Client: The target is an AraC family response regulator from Enterococcus faecium.

Target sequence: MLRIAIVDDDCTIVEGIRHYLLKKVPDIIIDHCYTDGDEAFKNLQNQRFDLLITDITMGKISGLELIESLQQTSNRYFTSIVISAHQNFQYAKKGMIYLLKVT

Starting minibinder: QSKKLYYFKITIKDKKDLEAFDLALKYSIKIIKAQKKGDQKELEKLIKEIKKLPNPSLEPFEKEVN

The predicted pose of the binder on its target:
């Protein structure tokens, strides 16, 4: 059973990623979804998870800062996927959501 | 032996970048399973495979944990 956390300040991106993972990957749990990096850190530091999927650019802390902070407070192994969007934020995220829904 | 942080950075511009996400997902799962088993040989094999991937939208990283 693989536990996945998803963090992105856009809730439509979070839901799109969640939908795709539930369709594509067997034997997963996705019960850690956050739209705020500080809230994600506060809650995830005391939770079990295996994979963190996060946006790189978030308000108060970056996705990379989130990963590093969680690694220091969690004595467990986890892997991360950091998503970088180009300057045209709406285009990249819209494209990703469309692809996640049709595949 | 220090812990290593494994992560993938993906750059998304359009729908073709979904392949990079799928590759990152595939290898992330394999790395997690190898780490849980303490299988260092499998981890080394996976890292070599990842470095050979020809996808420009996928950037694998290893980082020592401090």
């Amino acid at each position: 059973m693989l536990r996945i956390a998803i963090v992105d300040d856009d809730c439509t991106i979070v839901e799109g990623i969640r939908h795709y993972l539930l369709k594509k990957v067997p034997d997963i749990i996705i019960d850690h979804c956050y739209t705020d990096g500080d809230e994600a850190f506060k809650n995830l530091q005391n939770q079990r998870f295996d994979l963190l999927i996060t946006d790189i650019t978030m308000g108060k802390i970056s996705g990379l800062e989130l990963i590093e902070s969680l690694q220091q407070t969690s004595n467990r192994y986890f892997t991360s996927i950091v998503i970088s969007a180009h300057q045209n934020f709406q285009y990249a995220k819209k494209g990703m959501i469309y692809l996640l829904k049709v595949t | 032996q220090s812990k290593k942080l494994y992560y993938f950075k993906i750059t998304i511009k359009d729908k073709k970048d979904l392949e990079a996400f799928d590759l990152a997902l595939k290898y992330s799962i394999k790395i997690i399973k190898a780490q849980k088993k303490g299988d260092q040989k499998e981890l080394e094999k996976l890292i070599k495979e990842i470095k050979k991937l020809p996808n420009p939208s996928l950037e694998p990283f290893e980082k020592e944990v401090n």

Consultant: Every structure and binding effect discussed here is a computed prediction, with no measurement behind it.

Client: The first trial puts arginine in place of the binder's Lys13. What happens?

Consultant: The modelled interaction holds level. Either long, positive side chain rests against the target's His86 from this loop, and a new contact between binder Leu18 and target Leu100 brings no clear gain. The starting design remains the reference, the best so far.

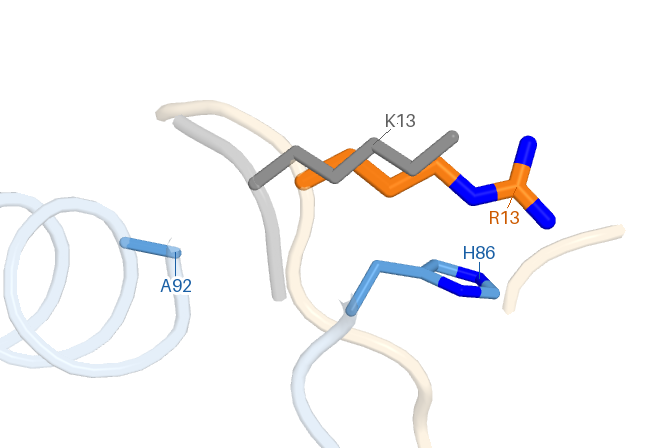
Arginine in place of Lys13 near target His86 and Ala92, with the old side chain gray, the new one orange and target residues blue. Each close-up shows one of several predicted models, with close polar atoms joined by dashes; the description keeps to bonds found in a majority of the models.

Client: What about tyrosine in place of Phe8, with leucine in place of Phe21?

Consultant: That pair comes out behind in the prediction. Tyr8 keeps the first strand's backbone hydrogen bonds to the target's Ser80 and Val82. On the first helix, the smaller Leu21 still meets target Tyr20 and Ile81 but loses Ile53. Binder Ile12 also lets go of target Ile83 and Ser84. Looser packing and strand pairing may be the cost, though neither mutation can be singled out.

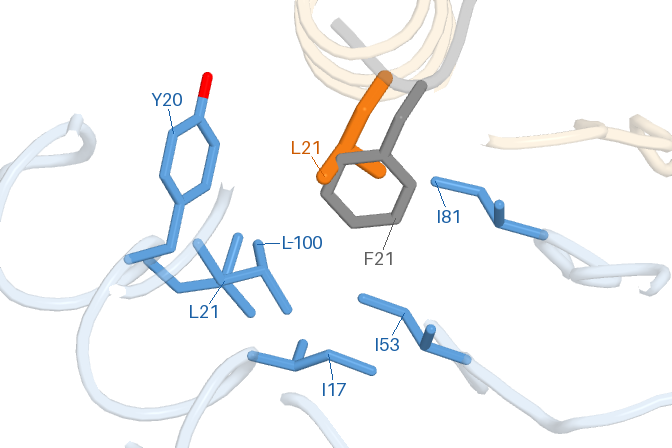
Leucine in place of Phe21, with target Ile17, Tyr20, Leu21, Ile53, Ile81 and Leu100.

Client: And valine in place of Ile31?

Consultant: The prediction is essentially unchanged. Both residues only graze the target's Thr79, so trimming a carbon from this helix position probably gives up little.

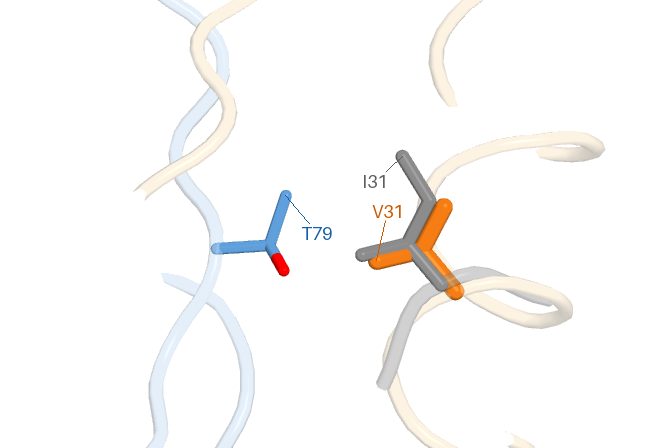
Valine in place of Ile31, beside target Thr79.

Client: Suppose asparagine goes in place of Asp14.

Consultant: The modelled interaction stays about the same. This loop aspartate just brushes the target's Tyr91, and asparagine finds no lasting partner. The negative charge appears dispensable, and the reference stands.

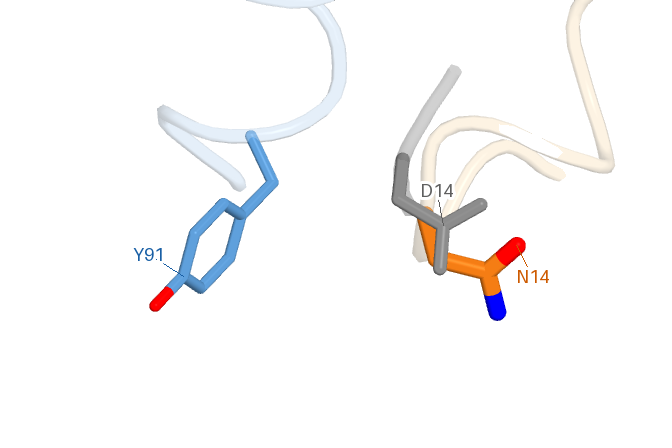
Asparagine in place of Asp14, with target Tyr91.

Client: How about leucine in place of Ile10, phenylalanine in place of Leu18 and lysine in place of Ile32?

Consultant: The modelled interaction gets far weaker, and the binder cannot be placed with confidence. In the reference, Ile10 lies against the target's Ile81 and Ile83, Leu18 against Leu99, and Ile32 among Leu2, Asp50, Leu51 and Thr79. Putting a charge into that last, partly greasy site could be costly, but three packing positions change at once.

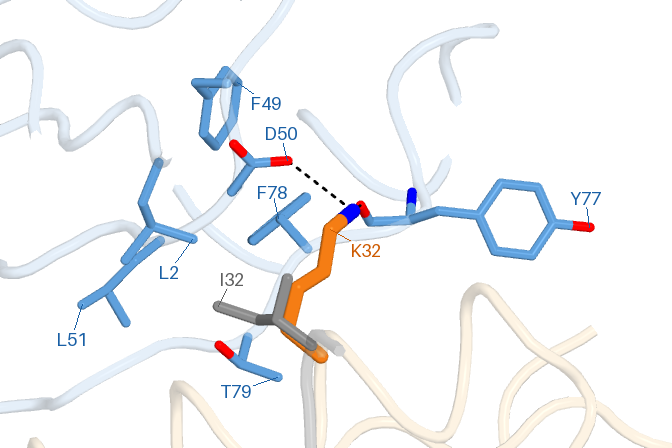
Lysine in place of Ile32, with target Leu2, Asp50, Leu51, Thr79 and their neighbours.

Client: What comes of glutamine in place of Tyr7, arginine in place of Lys9 and tyrosine in place of Lys13?

Consultant: This design comes out ahead in the prediction and becomes the reference. Tyr7 lay against the target's Leu64 and Ser80, whereas Gln7 meets Gln71 and hydrogen-bonds to the Arg76 backbone. Position 9 leaves target Ser84 for Leu64 and Val82, which arginine's hydrocarbon stem can cover. Tyr13 only skims target Ser84 and His86. The binder shifts and its strand pairing rearranges, so the gain may reflect the new seating as much as any one side chain.

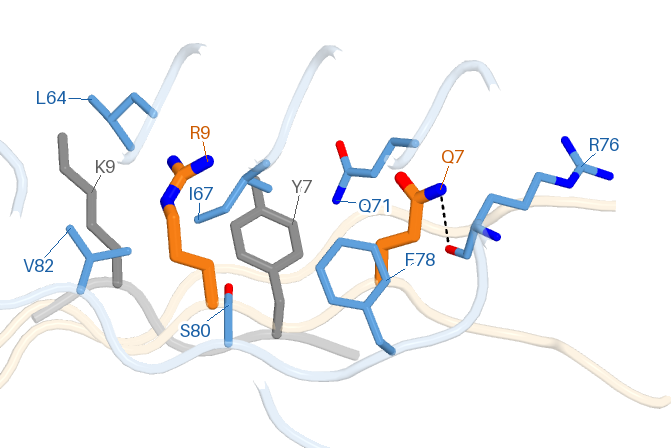
Arginine in place of Lys9 and glutamine in place of Tyr7, with the old binder overlaid on the new pose near target Leu64, Gln71, Arg76 and Val82.

Client: From there, what does lysine in place of Ile10 do, with serine in place of Asp22?

Consultant: It falls far behind in the prediction. The binder adopts a different pose, where position 10 has lost its backbone hydrogen bonds to the target's Ser80 and Val82. Asp22 had a hydrogen bond to target Tyr20 and a salt bridge to Lys24, while the short, neutral serine hardly reaches Tyr20. Either loss could matter.

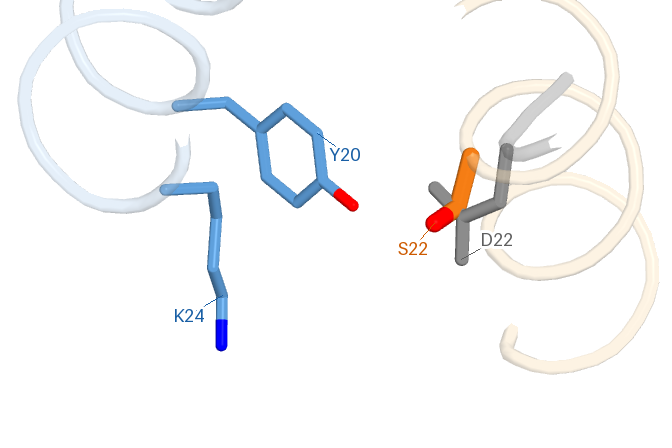
Serine in place of Asp22, with target Tyr20 and Lys24.

Client: Take methionine in place of Phe8, leucine in place of Arg9 and glutamine in place of Phe21.

Consultant: The modelled interaction is about as strong as before, so the reference stays. In a shifted pose, Met8 still touches the target's Thr79 and pairs with Ser80. Leu9 keeps target Val82 and trades Leu64 for Ser80 and Met96. Gln21 gives up the phenyl ring's contacts with target Tyr20 and Ile53. New packing elsewhere, including binder Ile12 on target Ile83, may compensate.

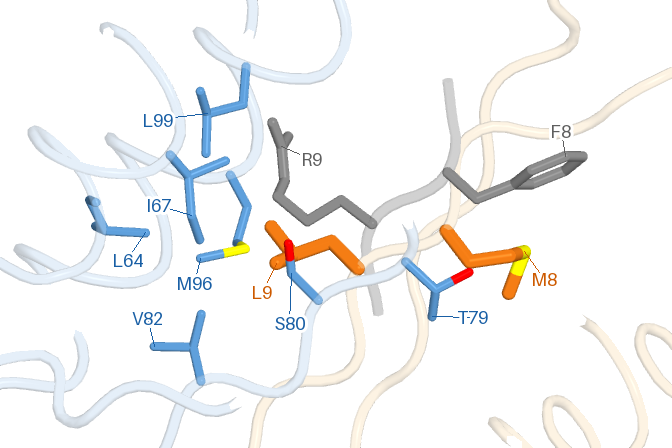
Leucine in place of Arg9 and methionine in place of Phe8, with target Leu64, Thr79, Ser80, Val82 and Met96.

Client: And tyrosine in place of Asp22, plus valine in place of Lys36?

Consultant: Here the modelled interaction gets weaker. Tyr22 leans on the target's Tyr20 but loses the hydrogen bond and the salt bridge to Lys24. Val36 just grazes target Leu2, where lysine paired with Asp50. The binder shifts, and its Gln7 leaves target Gln71 and Arg76. Removing both charge pairs from the helix plausibly outweighs the strand's new packing on target Ile81.

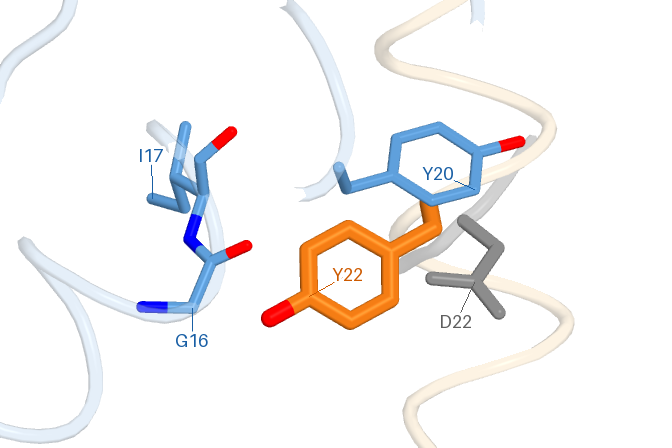
Tyrosine in place of Asp22, with the old binder overlaid on the new pose near target Gly16, Ile17 and Tyr20.

Client: What about histidine in place of Phe21, alone?

Consultant: The prediction hardly moves. The more polar ring touches the target's Ile83 instead of Tyr20 and Ile53, and binder Phe8 loses a hydrogen bond to target Ser80. Phenylalanine seems not to be essential here, though the reference keeps it.

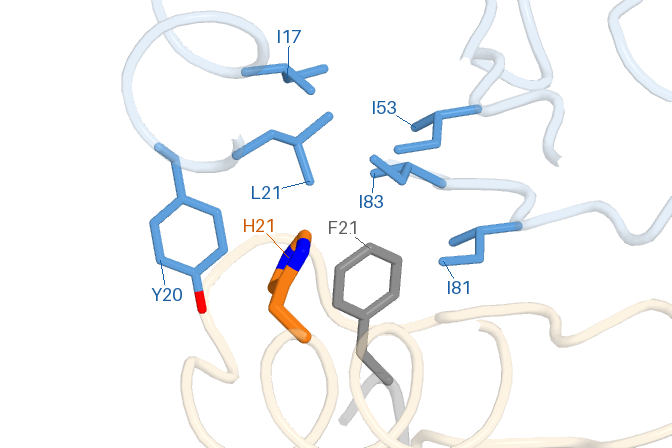
Histidine in place of Phe21, with target Tyr20, Ile53, Ile83 and nearby residues.

Client: And isoleucine in place of Phe8?

Consultant: Again the predicted result is a tie. Isoleucine keeps the contact with the target's Thr79 and the backbone pairing with Ser80, though an additional hydrogen bond to Ser80 goes. Since pairing runs through the main chain, a nonaromatic hydrophobic residue can apparently serve.

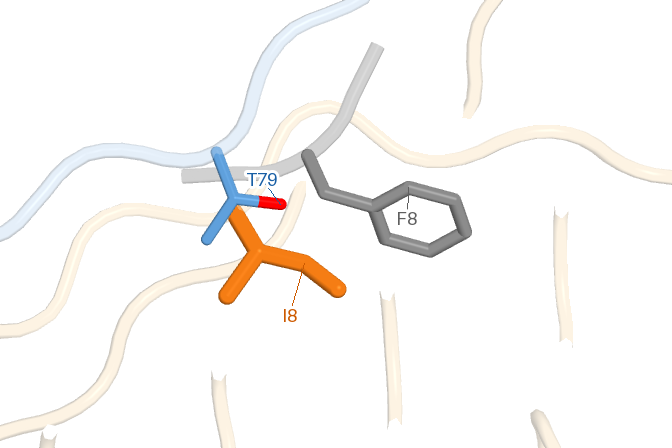
Isoleucine in place of Phe8, beside target Thr79.

Client: How does the binder fare with phenylalanine in place of Arg9, histidine in place of Ile10 and lysine in place of Tyr13?

Consultant: It comes out behind in the prediction. Phe9 moves from the target's Leu64 and Val82 to Met96, His10 loses the backbone bonds to Ser80 and Val82, and Lys13 has no stable contact. As the binder shifts, its Gln7 also loses its partners. Disturbed strand pairing is a likely explanation.

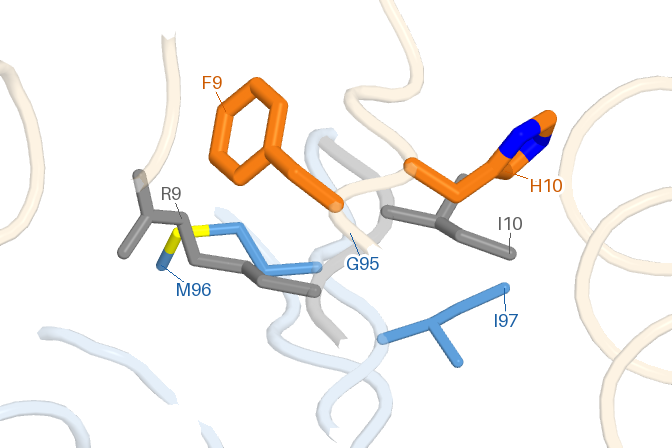
Phenylalanine in place of Arg9 and histidine in place of Ile10, with the old binder overlaid on the new pose near target Gly95, Met96 and Ile97.

Client: What of methionine in place of Ile10, glutamate in place of Ile12 and tyrosine in place of Lys15?

Consultant: The modelled interaction weakens, with the binder in a different pose. Met10 keeps the backbone link to the target's Val82, loses Ser80, and touches Ile83 and Gly95. Ile12 had covered target Ile81 and paired with Val82 and Ser84, but glutamate merely skims Ser84 and Ala85. Tyr15 loses lysine's contact with target Ile83. A charge at position 12 may suit this greasy strand poorly, although it is not tried alone.

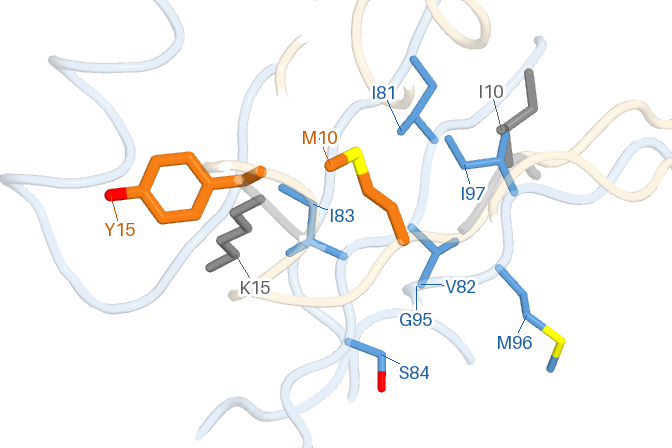
Methionine in place of Ile10 and tyrosine in place of Lys15, with the old binder overlaid on the new pose near target Ile81 to Ser84 and Gly95 to Ile97.

Client: Consider threonine in place of Gln7, proline in place of Ile32 and glutamine in place of Lys36.

Consultant: The predicted interaction is far weaker. The shorter Thr7 barely reaches the target's Gln71 and loses the bond to Arg76. Pro32 keeps target Thr79 but exchanges Asp50 and Leu51 for Leu2, and Gln36 reduces the Asp50 salt bridge to a hydrogen bond. Proline lacks the backbone hydrogen a helix needs, so it may also destabilize the binder itself.

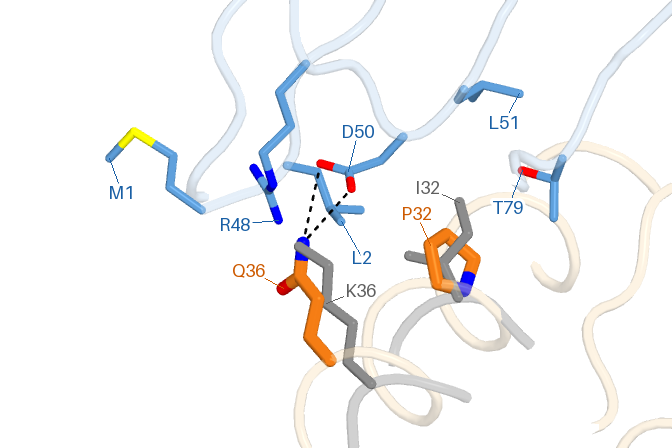
Proline in place of Ile32 and glutamine in place of Lys36, with target Leu2, Asp50, Leu51 and Thr79.

Client: What about valine in place of Leu5, with leucine in place of Ile10?

Consultant: The prediction shows no real difference. Val5 still rests on the target's Tyr77, and Leu10 preserves the backbone bonds to Ser80 and Val82. Leucine's tolerance here suggests that the earlier large loss involving Leu10 owed more to Phe18 or Lys32, though the reference has since changed.

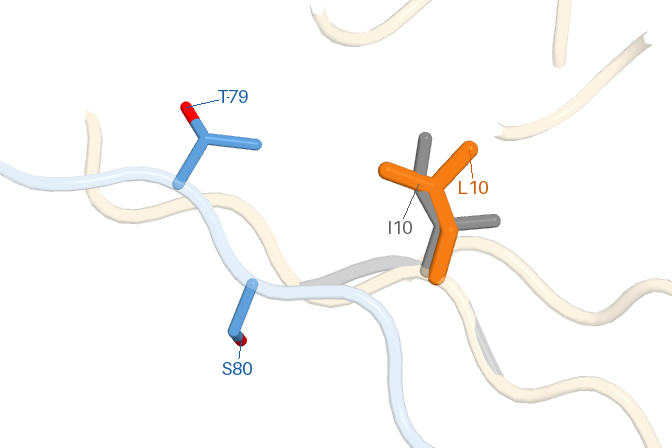
Leucine in place of Ile10, with target Thr79 and Ser80.

Client: And phenylalanine in place of Tyr13, valine in place of Ile32 and arginine in place of Asn66?

Consultant: That combination trails the reference in the prediction. The binder shifts, and Phe13 settles on the target's Ser84. The smaller Val32 keeps target Asp50 and gains Leu2 but loses Leu51 and Thr79. At the binder's tail, Arg66 loses the backbone hydrogen bonds to target Arg76 and Tyr77, and Gln7's bond to Arg76 goes too. Both the thinner packing and the lost bonds could contribute.

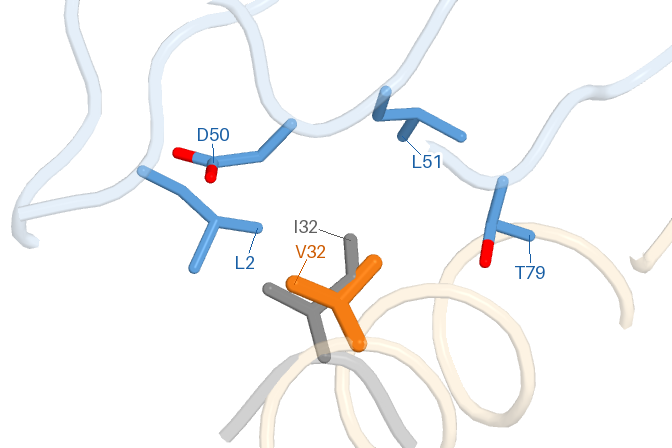
Valine in place of Ile32, with target Leu2, Asp50, Leu51 and Thr79.

Client: What if phenylalanine goes in place of Arg9 and histidine in place of Ile10, leaving Tyr13 alone?

Consultant: The modelled interaction still gets weaker. In a different pose, Phe9 abandons the target's Leu64 and Val82 for Gly16, Ile17 and Tyr20, while His10 loses the strand pairing. This pair is therefore enough for a predicted loss without Lys13.

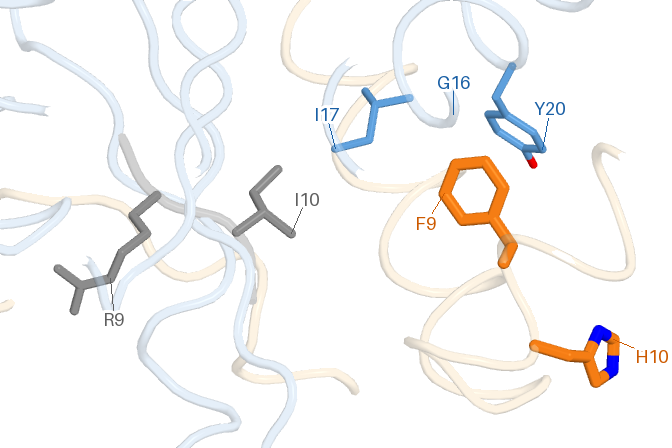
Phenylalanine in place of Arg9 and histidine in place of Ile10, with the old binder overlaid on the new pose near target Gly16, Ile17 and Tyr20.

Client: How about proline in place of Ser2, with lysine in place of Tyr13?

Consultant: The modelled interaction gets stronger, making this the new reference. Serine had no lasting contact, but Pro2 lies against the target's Tyr77, as does binder Gln1. Proline packs well on aromatic rings and may steady this loop. Lys13, the starting residue restored, only brushes target Ala92. With a shift in pose, binder Tyr6 pairs with target Ser80 again, and Gln7 leaves Gln71 and Arg76 for Val82. The contacts point toward proline, but neither mutation is isolated.

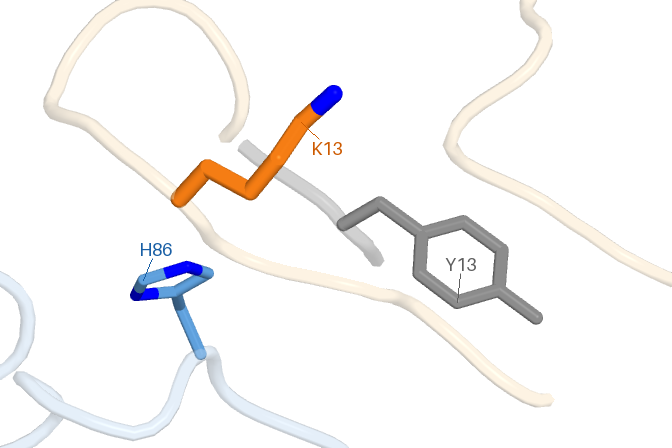
Lysine in place of Tyr13, with the old binder overlaid on the new pose near target His86.

Client: And phenylalanine in place of Pro60?

Consultant: It comes out ahead in the prediction and is kept. Neither residue makes stable contact with the target, so the contacts do not explain the gain. Position 60 is in the binder's second strand, which proline may suit poorly, but that is only an inference.

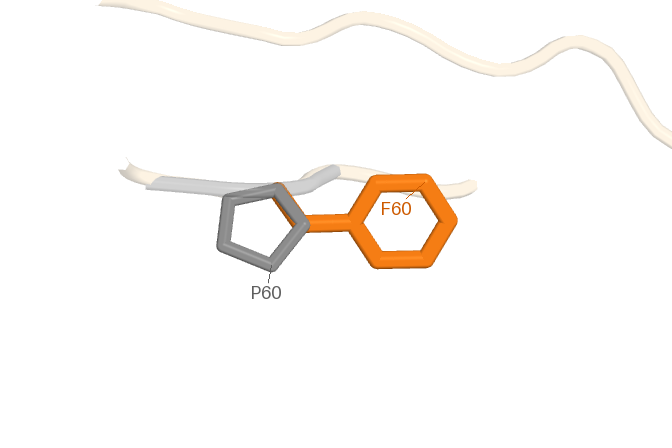
Phenylalanine in place of Pro60, with no target residue close enough to draw.

Client: Which design is best overall?

Consultant: That last one, which carries Pro2, Gln7, Arg9 and Phe60. It comes out far ahead of the start in the prediction, with a confidently modelled interface.

Its sequence is: QPKKLYQFRITIKDKKDLEAFDLALKYSIKIIKAQKKGDQKELEKLIKEIKKLPNPSLEFFEKEVN

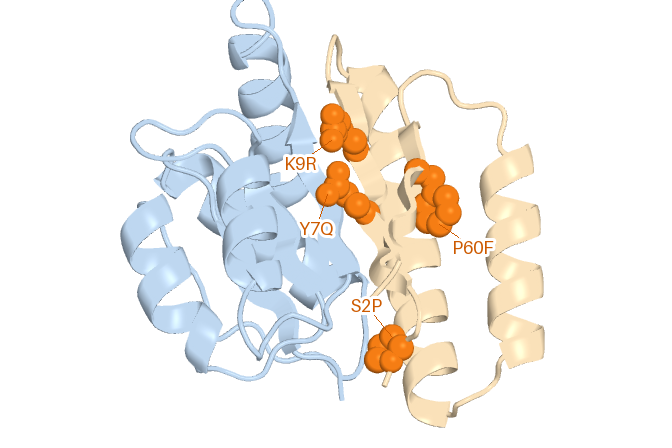
The final complex, with the target pale blue, the binder pale orange and side chains that differ from the start as orange spheres.

Client: So what does this target want from a binder?

Consultant: The predictions favor a strand whose positions 6, 8, 10 and 12 pair with the backbone of the target's Ser80, Val82 and Ser84. Hydrophobic side chains suit it: phenylalanine or isoleucine at 8, isoleucine or leucine at 10, and isoleucine at 12. Gln7 and Arg9 cover target Val82, with the arginine also reaching Leu64, while Pro2 and Leu5 rest on target Tyr77. Away from the interface, phenylalanine is favored over proline at 60.

Alongside, they favor a helix with a greasy face, including Leu18, Leu25, Ile29 and especially Ile32, flanked by Asp22 bonding to target Tyr20 and Lys36 pairing with target Asp50. Binder positions 13, 14, 21 and 31 allow some variation.

The changes to avoid, all seen in combinations, are lysine or histidine at 10, glutamate at 12, lysine, proline or valine at 32, and loss of the charges at 22 and 36.